Designing a minibinder against a DNA-binding response regulator

The target is a DNA-binding response regulator from Bacillales.

Target sequence: MKLLVAEDDLSVCEMLQLFFQKEQYNTTFVHDGLTAQRRLEQEDWDFVILDWMLPGKDGVSLCRDLRKQRETPIILLTARDQEQDRIQGLELGADDYVTKPFSPMELIARMKAVLRRYKASGTAGSELQGTSSSEGGEEPDNGFQTLKHKHITIQLEARTAIIQGHVITNLTPKEFELLCLFVRYPKKVFTREQLLESIWGYDYLGEERTVDVHIKRLRNKISVPDCSLIVTVWGVGYKLEE

Starting binder sequence: MSLPDMLMRVFGYEVMMMMYERAIRRAIKDGSPEALKDAEDYKEHLEDLKRQYNQLMRRVKAAQ

Here is the predicted structure of the unmutated complex.
């Protein structure tokens, strides 16, 4: 795994290098925001860890810029523990955040949880080197390759959603997983706890408000005129609109 | 646990304790009621880390 870490505290970097080396991550450390920006623009990364407070360019700005172009997993490291700051980071597209002080084992566990979600979303039905049997009578109703509900079509391997003929390609892994979950169970009202468990996992240590931020971002990305696809059931949770 | 793995965790505890010590100093310098509450929470965490560190160091010495 090719990992970029933007952190200006050298002792934290040295600690993380030792723990990440044991995980066999191919890790690059940068110590300022402008260097981080350049490396993010020049290379593709499998995972990115950004300190919020970086010399030159802050981690929130880097996260925003990266999300304009890429779906790369992002965790923010922050000394900021205010709810408003955490919501801002998630609204800008971070997959998770970790407050300082933190444990390297906690950080690795959160990274692995994020990666599980990415692999589940991106690799479901991953082998499609099927023979050319297109003249066969088999309708491609394979639920592992395509999910359909009314005017929503999801192509799981391509990570593509098509809504009323409009192709949606800018979904993050969490947003894609949320949409898939709703399309699989179109009449179910999911509580925040159920969504947390299903999408972030039973061992997720973050807040339920993480769900609300991701739902808001998903709604904005899949919104089409005259169609509200994800609806709030006040006091209960969220569901797909029939 | 191998001796190299224990030494890696010892270094991890040392850096974590350093982070808590810095957070405590900053919170006390801030002096607001919210910051002082955070400082007390950090002090409790730091004491837990010191206990865990000391336990691990005893295991390291026993394994040498």
């Amino acid at each position: 795994m090719k990992l970029l870490v933007a952190e200006d505290d050298l002792s934290v970097c040295e600690m993380l290098q030792l723990f990440f080396q044991k995980e066999q991550y191919n890790t690059t450390f940068v110590h300022d925001g402008l260097t981080a920006q350049r490396r993010l623009e020049q290379e593709d990364w499998d995972f990115v860890i950004l300190d919020w407070m970086l010399p030159g360019k802050d981690g929130v700005s880097l996260c925003r810029d990266l999300r304009k172009q890429r779906e790369t997993p992002i965790i923010l490291l922050t000394a900021r523990d205010q709810e408003q700051d955490r919501i801002q980071g998630l609204e800008l597209g971070a997959d998770d955040y970790v407050t300082k002080p933190f444990s390297p084992m906690e950080l690795i566990a959160r990274m692995k949880a994020v990666l599980r979600r990415y692999k589940a979303s991106g690799t479901a039905g991953s082998e499609l080197q099927g023979t050319s049997s297109s003249e066969g009578g088999e309708e491609p109703d394979n639920g592992f390759q395509t999910l359909k509900h009314k005017h929503i079509t999801i192509q799981l391997e391509a990570r593509t959603a098509i809504i009323q003929g409009h192709v949606i390609t800018n979904l993050t892994p969490k947003e894609f997983e949320l949409l898939c979950l709703f399309v699989r169970y179109p009449k179910k009202v999911f509580t925040r706890e159920q969504l947390l468990e299903s999408i972030w996992g039973y061992d997720y240590l973050g807040e339920e408000r993480t769900v609300d931020v991701h739902i808001k971002r998903l709604r904005n990305k899949i919104s089409v005129p005259d169609c509200s696809l994800i609806v709030t059931v006040w006091g209960v949770g969220y569901k797909l609109e029939e | 646990m191998s001796l190299p793995d224990m030494l890696m965790r010892v270094f991890g505890y040392e850096v974590m304790m350093m982070m808590y010590e810095r957070a405590i100093r900053r919170a006390i310098k801030d002096g607001s009621p919210e910051a002082l509450k955070d400082a007390e929470d950090y002090k409790e965490h730091l004491e837990d880390l010191k206990r865990q560190y000391n336990q691990l160091m005893r295991r390291v010495k026993a394994a040498q």

All structures and binding outcomes described here are computed predictions, and none comes from an experiment.

The first design makes the swap Phe11Val in the binder's first helix, and predicted binding is weaker than that of the starting binder. An aromatic ring gives way to a small branched side chain, but neither binder is placed reliably on the target, so contacts cannot explain the loss.

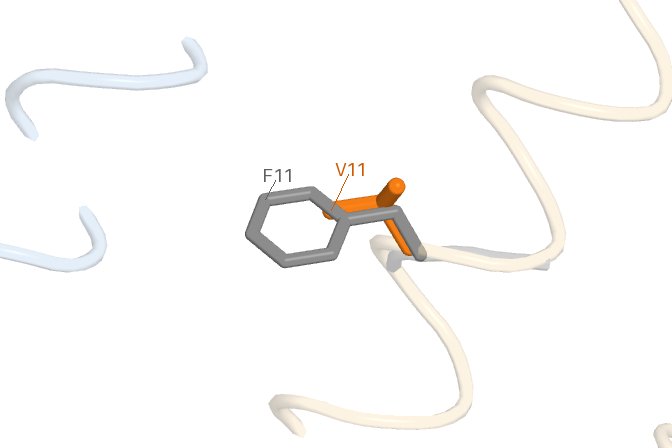
Phe11Val, with the old side chain in gray and the new one in orange; target residues are blue in close-ups, though none is near enough to appear here. Dashes in these pictures mark polar contacts in a single prediction; the text goes by what most predictions agree on, which may be fewer bonds.

Asp5Leu, near the beginning of the same helix, gives a poorer predicted binder than the starting sequence. It trades a negative charge for a hydrophobic side chain, and the binding position stays uncertain.

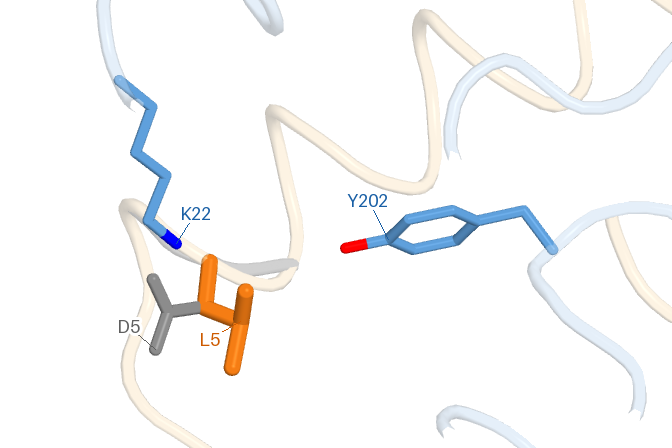
Asp5Leu, with target Lys22 and Tyr202.

With Val15Met, in the middle of the first helix, predicted binding is reduced. Methionine is longer and more flexible than valine, but there is no dependable complex in which to judge its fit.

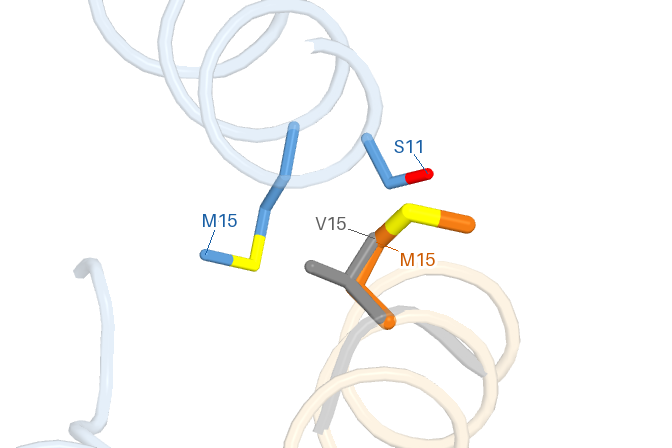
Val15Met, with target Ser11 and Met15.

The neighboring swap Met16Asn is predicted to be harmful. Asparagine is more polar than methionine and less suited to a helix, either of which might matter, although the interface remains undefined. The starting binder is still the best design so far.

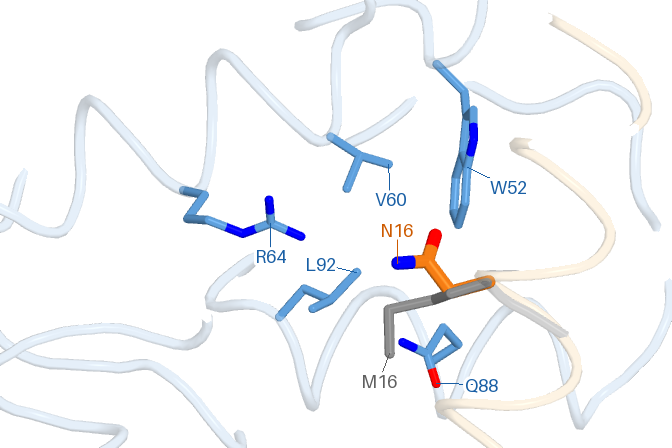
Met16Asn, with target Trp52, Val60, Arg64, Gln88 and Leu92.

Arg9Leu, also in the first helix, makes predicted binding stronger. The binder now takes up a well-defined position, with its Leu9 against target Phe19 and Met105. These hydrophobic residues, both in helices, probably suit leucine better than a charged arginine. This becomes the best design so far, and Leu9 is carried forward.

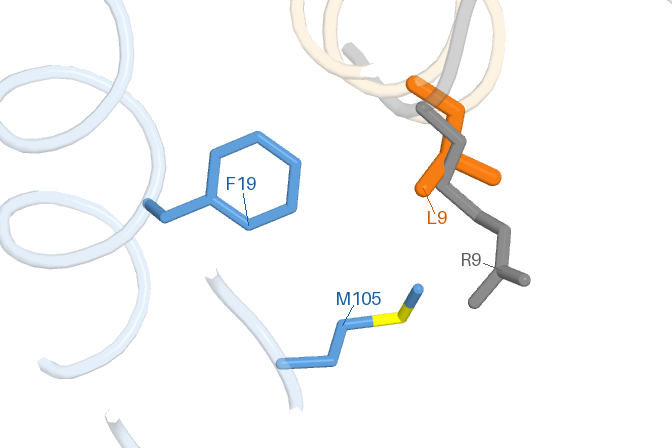
Arg9Leu, with target Phe19 and Met105.

Adding Met8Trp at the adjacent position is expected to reduce affinity greatly. Binder Met8 lies against target Leu18, Phe19 and Lys22, whereas the tryptophan design has no reliable placement. A flexible chain may fit among these residues in a way that a large, rigid ring cannot.

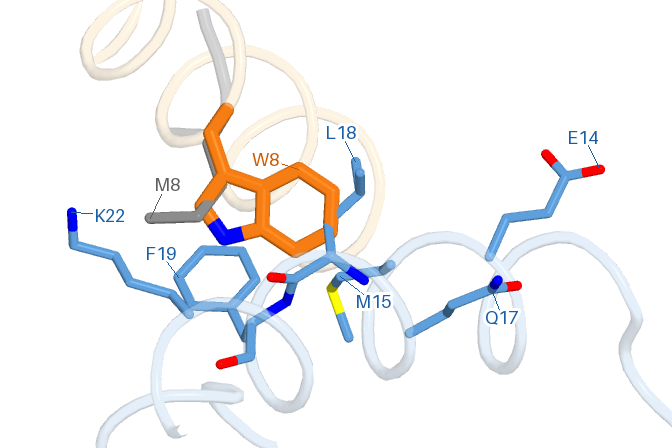
Met8Trp, with target Glu14, Met15, Gln17, Leu18, Phe19 and Lys22.

The design carrying Asp5Tyr is a poorer predicted binder than the best design so far. Binder Asp5 forms a salt bridge with target Lys22. Tyrosine still touches that lysine as the binder shifts, but offers no opposite charge, which is the likely cost.

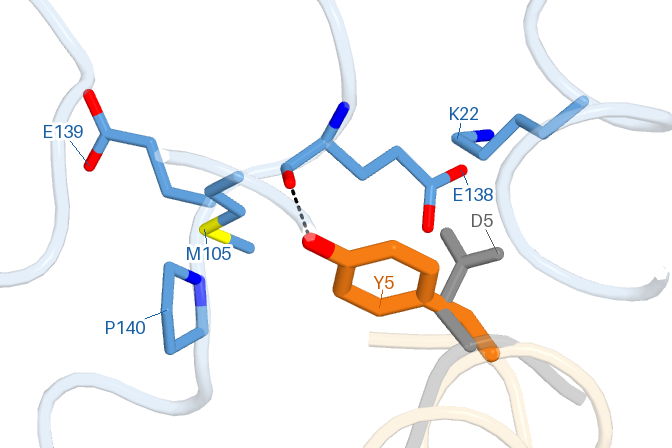
Asp5Tyr, with target Lys22, Met105, Glu138, Glu139 and Pro140.

Phe11Ile weakens predicted binding. The binder's phenylalanine spans Glu14, Met15 and Leu18 on a target helix, while isoleucine reaches only Leu18. The reduced coverage of this helix may account for the result.

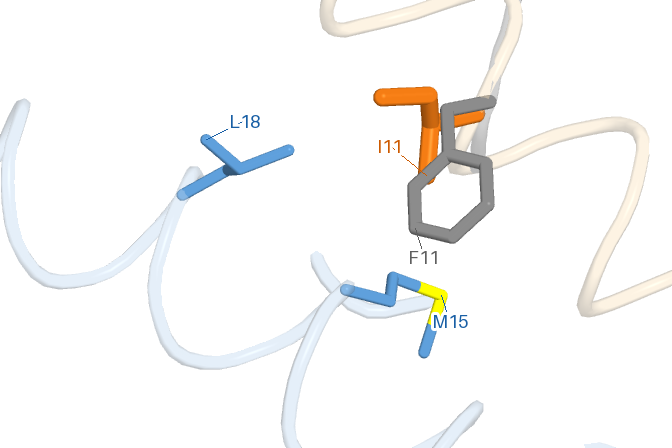
Phe11Ile, with target Met15 and Leu18.

Farther along the first helix, Tyr20Met is predicted to be harmful. Both side chains rest on Pro101 in a target loop, so a change of partner is not the explanation. Aromatic rings often stack well against proline, and methionine may be an inferior substitute.

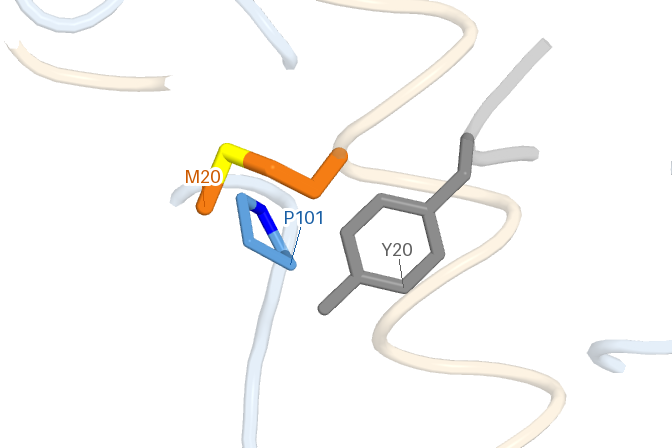
Tyr20Met, with target Pro101.

In the binder's second helix, Tyr42Trp reduces predicted binding. Tyrosine only grazes target Arg80 and Pro101, yet with tryptophan the binding position becomes uncertain. The larger ring may be hard to accommodate, though such light contacts offer little evidence.

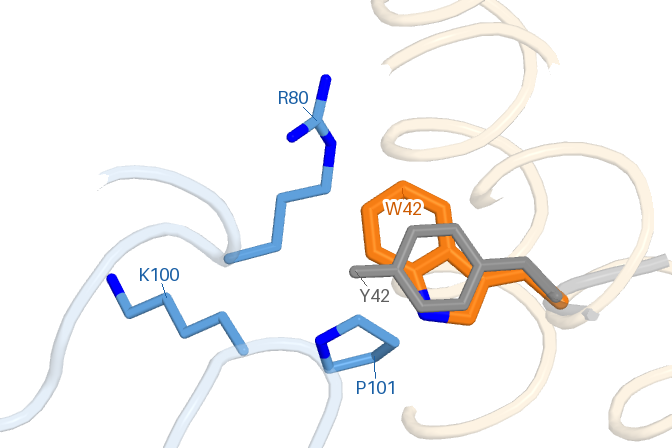
Tyr42Trp, with target Arg80, Lys100 and Pro101.

With Phe11Leu, predicted binding is essentially unchanged. Leucine keeps the contacts with target Glu14 and Met15 but loses Leu18, and the binder shifts, with its Met19 leaving target Val12. An aromatic ring thus seems dispensable here, but the swap is not carried forward.

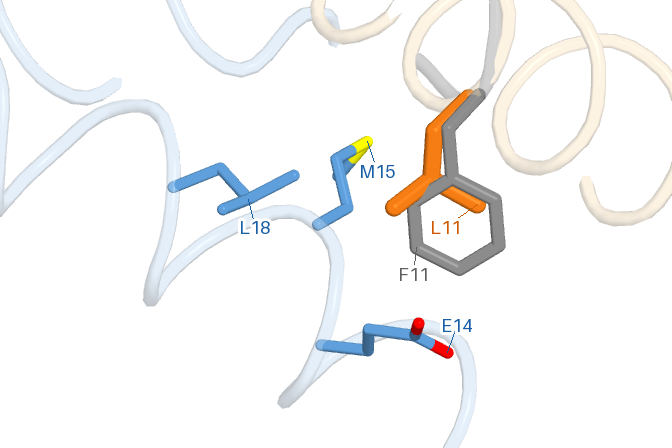
Phe11Leu, with target Glu14, Met15 and Leu18.

Met18Asn, in the first helix, is expected to reduce affinity. Binder Met18 lies against target Ser11, and the asparagine design cannot be placed with confidence. The shorter, polar side chain may lose that contact or destabilize the binder's helix.

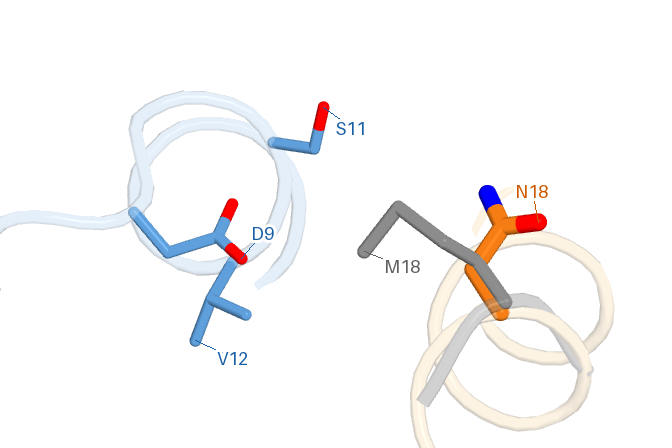
Met18Asn, with target Asp9, Ser11 and Val12.

Asp30Thr, at the far end of the first helix, gives a much poorer predicted binder. Binder Asp30 sits near the similarly charged target Asp81, so removing its charge might seem useful, yet the complex loses its defined arrangement. The contacts do not explain this; aspartate may help the binder's helix end properly.

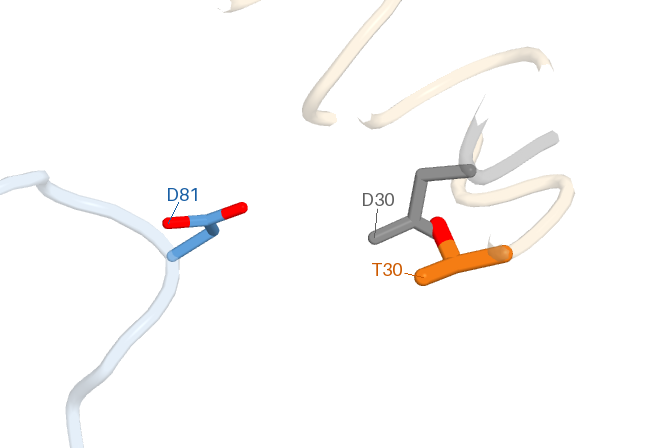
Asp30Thr, with target Asp81.

Phe11Val is next made in the design containing Leu9, and predicted binding is greatly improved. The binder shifts, and valine touches target Met15 and Leu18 while giving up phenylalanine's contact with Glu14. Its compact shape may let the helices settle together in a way that phenylalanine, leucine and isoleucine do not. The same swap is predicted to be harmful alongside binder Arg9, so its value appears to depend on the rest of the interface. Arg9Leu+Phe11Val is now the best design so far.

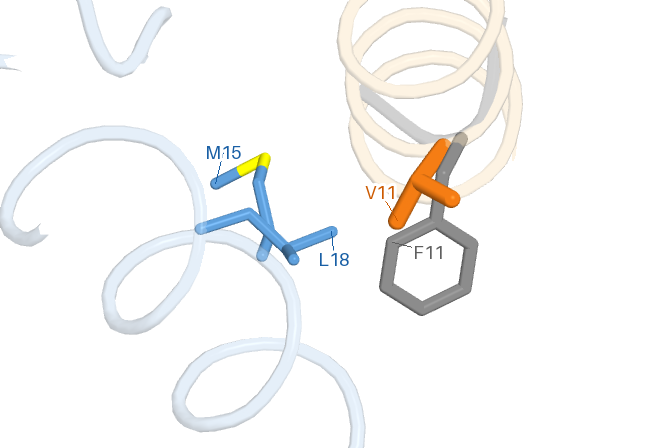
Phe11Val, with target Met15 and Leu18.

Gln52Arg, in the second helix, is predicted to be harmless but brings no clear gain. Although the binder's position changes, neither side chain makes a lasting contact with the target, which fits the neutral result. Glutamine is retained.

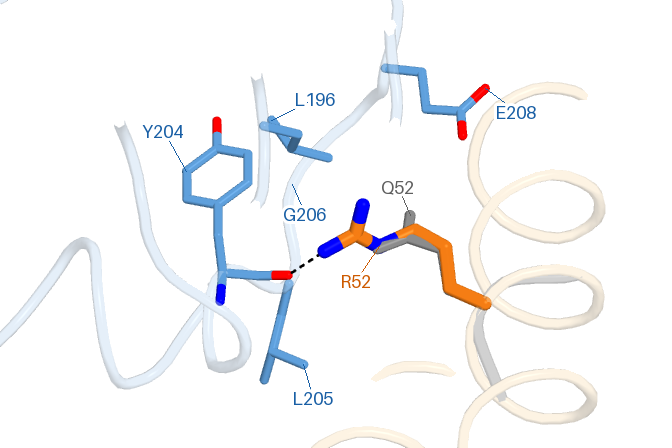
Gln52Arg, with target Leu196, Tyr204, Leu205, Gly206 and Glu208.

With Val15Gly, predicted binding is far weaker. Binder Val15 nestles against target Ser11, Val12 and Met15, whereas glycine only brushes Met15. The binder moves and its Met19 gains contact with target Met15, evidently without making up the loss. Glycine probably leaves a gap in the interface and may also loosen the helix.

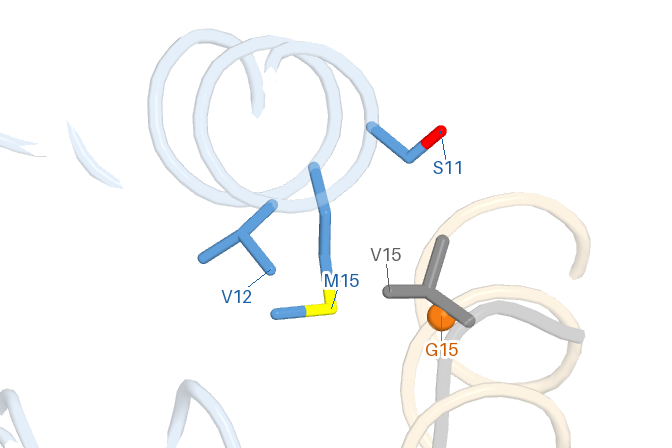
Val15Gly, with target Ser11, Val12 and Met15.

Leu9Trp is expected to enhance affinity over the best design so far. With Val11 in place, binder Leu9 touches only target Phe19, while tryptophan reaches both Phe19 and Met105. The binder also shifts, and its Val11 gains contact with target Glu14. The broad indole ring plausibly covers the hydrophobic patch more fully than leucine, without the charge of arginine, and the swap is kept.

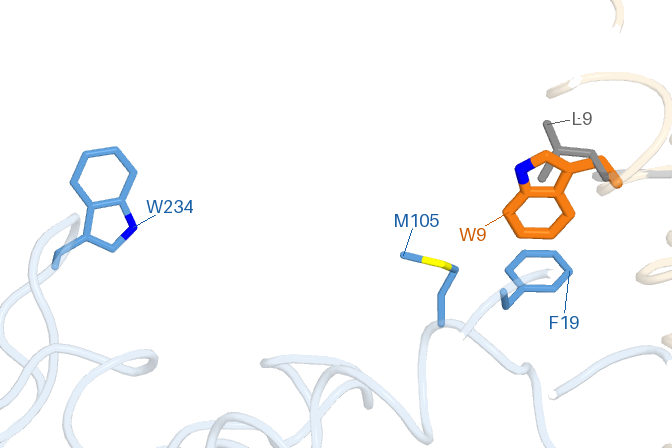
Leu9Trp, with target Phe19, Met105 and Trp234.

The best design overall differs from the start by Arg9Trp+Phe11Val. It is a far better predicted binder, and its interface is modelled with confidence.

Final binder sequence: MSLPDMLMWVVGYEVMMMMYERAIRRAIKDGSPEALKDAEDYKEHLEDLKRQYNQLMRRVKAAQ

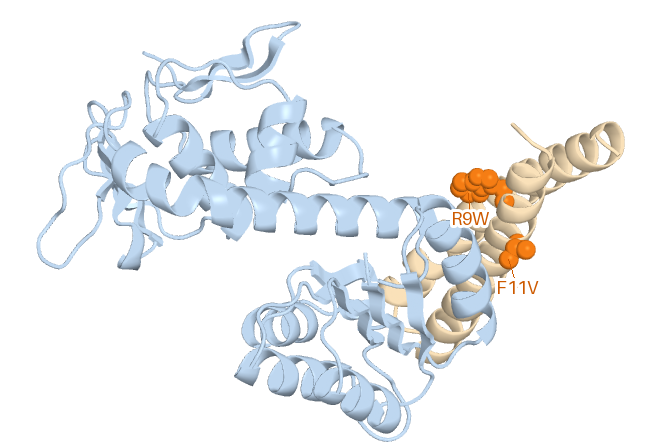
The final complex, with the target in pale blue, the binder in pale orange and the side chains changed by Arg9Trp+Phe11Val as orange spheres.

For this target, the predictions favor a binder helix with a largely hydrophobic face. Binder position 9 does best with a large hydrophobic side chain over target Phe19 and Met105: leucine improves on arginine, and tryptophan on leucine. With leucine at position 9, the preferred residue tested at position 11 is a compact valine against target Met15 and Leu18. Nearby, the flexible binder Met8 fits against target Leu18, Phe19 and Lys22, binder Val15 covers target Ser11, Val12 and Met15, and binder Met18 also meets target Ser11.

The modelled interface continues over a target loop and the start of the following helix. Binder Tyr20, Ala23 and Tyr42 gather around target Pro101, binder Met19 lies along target Lys100 to Phe102, and binder Met16 meets target Ser103 and Pro104. Salt bridges flank the hydrophobic face, joining binder Asp5 to target Lys22 and binder Arg22 to target Asp9. The roles of binder Met19, Arg22 and Ala23 rest on the computed structure alone, since no swap tests them.

The predictions disfavor removing the binder's negative charge at position 5, placing tryptophan at 8 or 42, using isoleucine at 11, and replacing valine at 15 with glycine. They also argue against asparagine at 18, methionine at 20 and threonine at 30, as well as methionine at 15 and asparagine at 16, although these last two are tested only in the starting binder. Overall, they favor hydrophobic side chains sized to each site, bordered by charges that complement those of the target.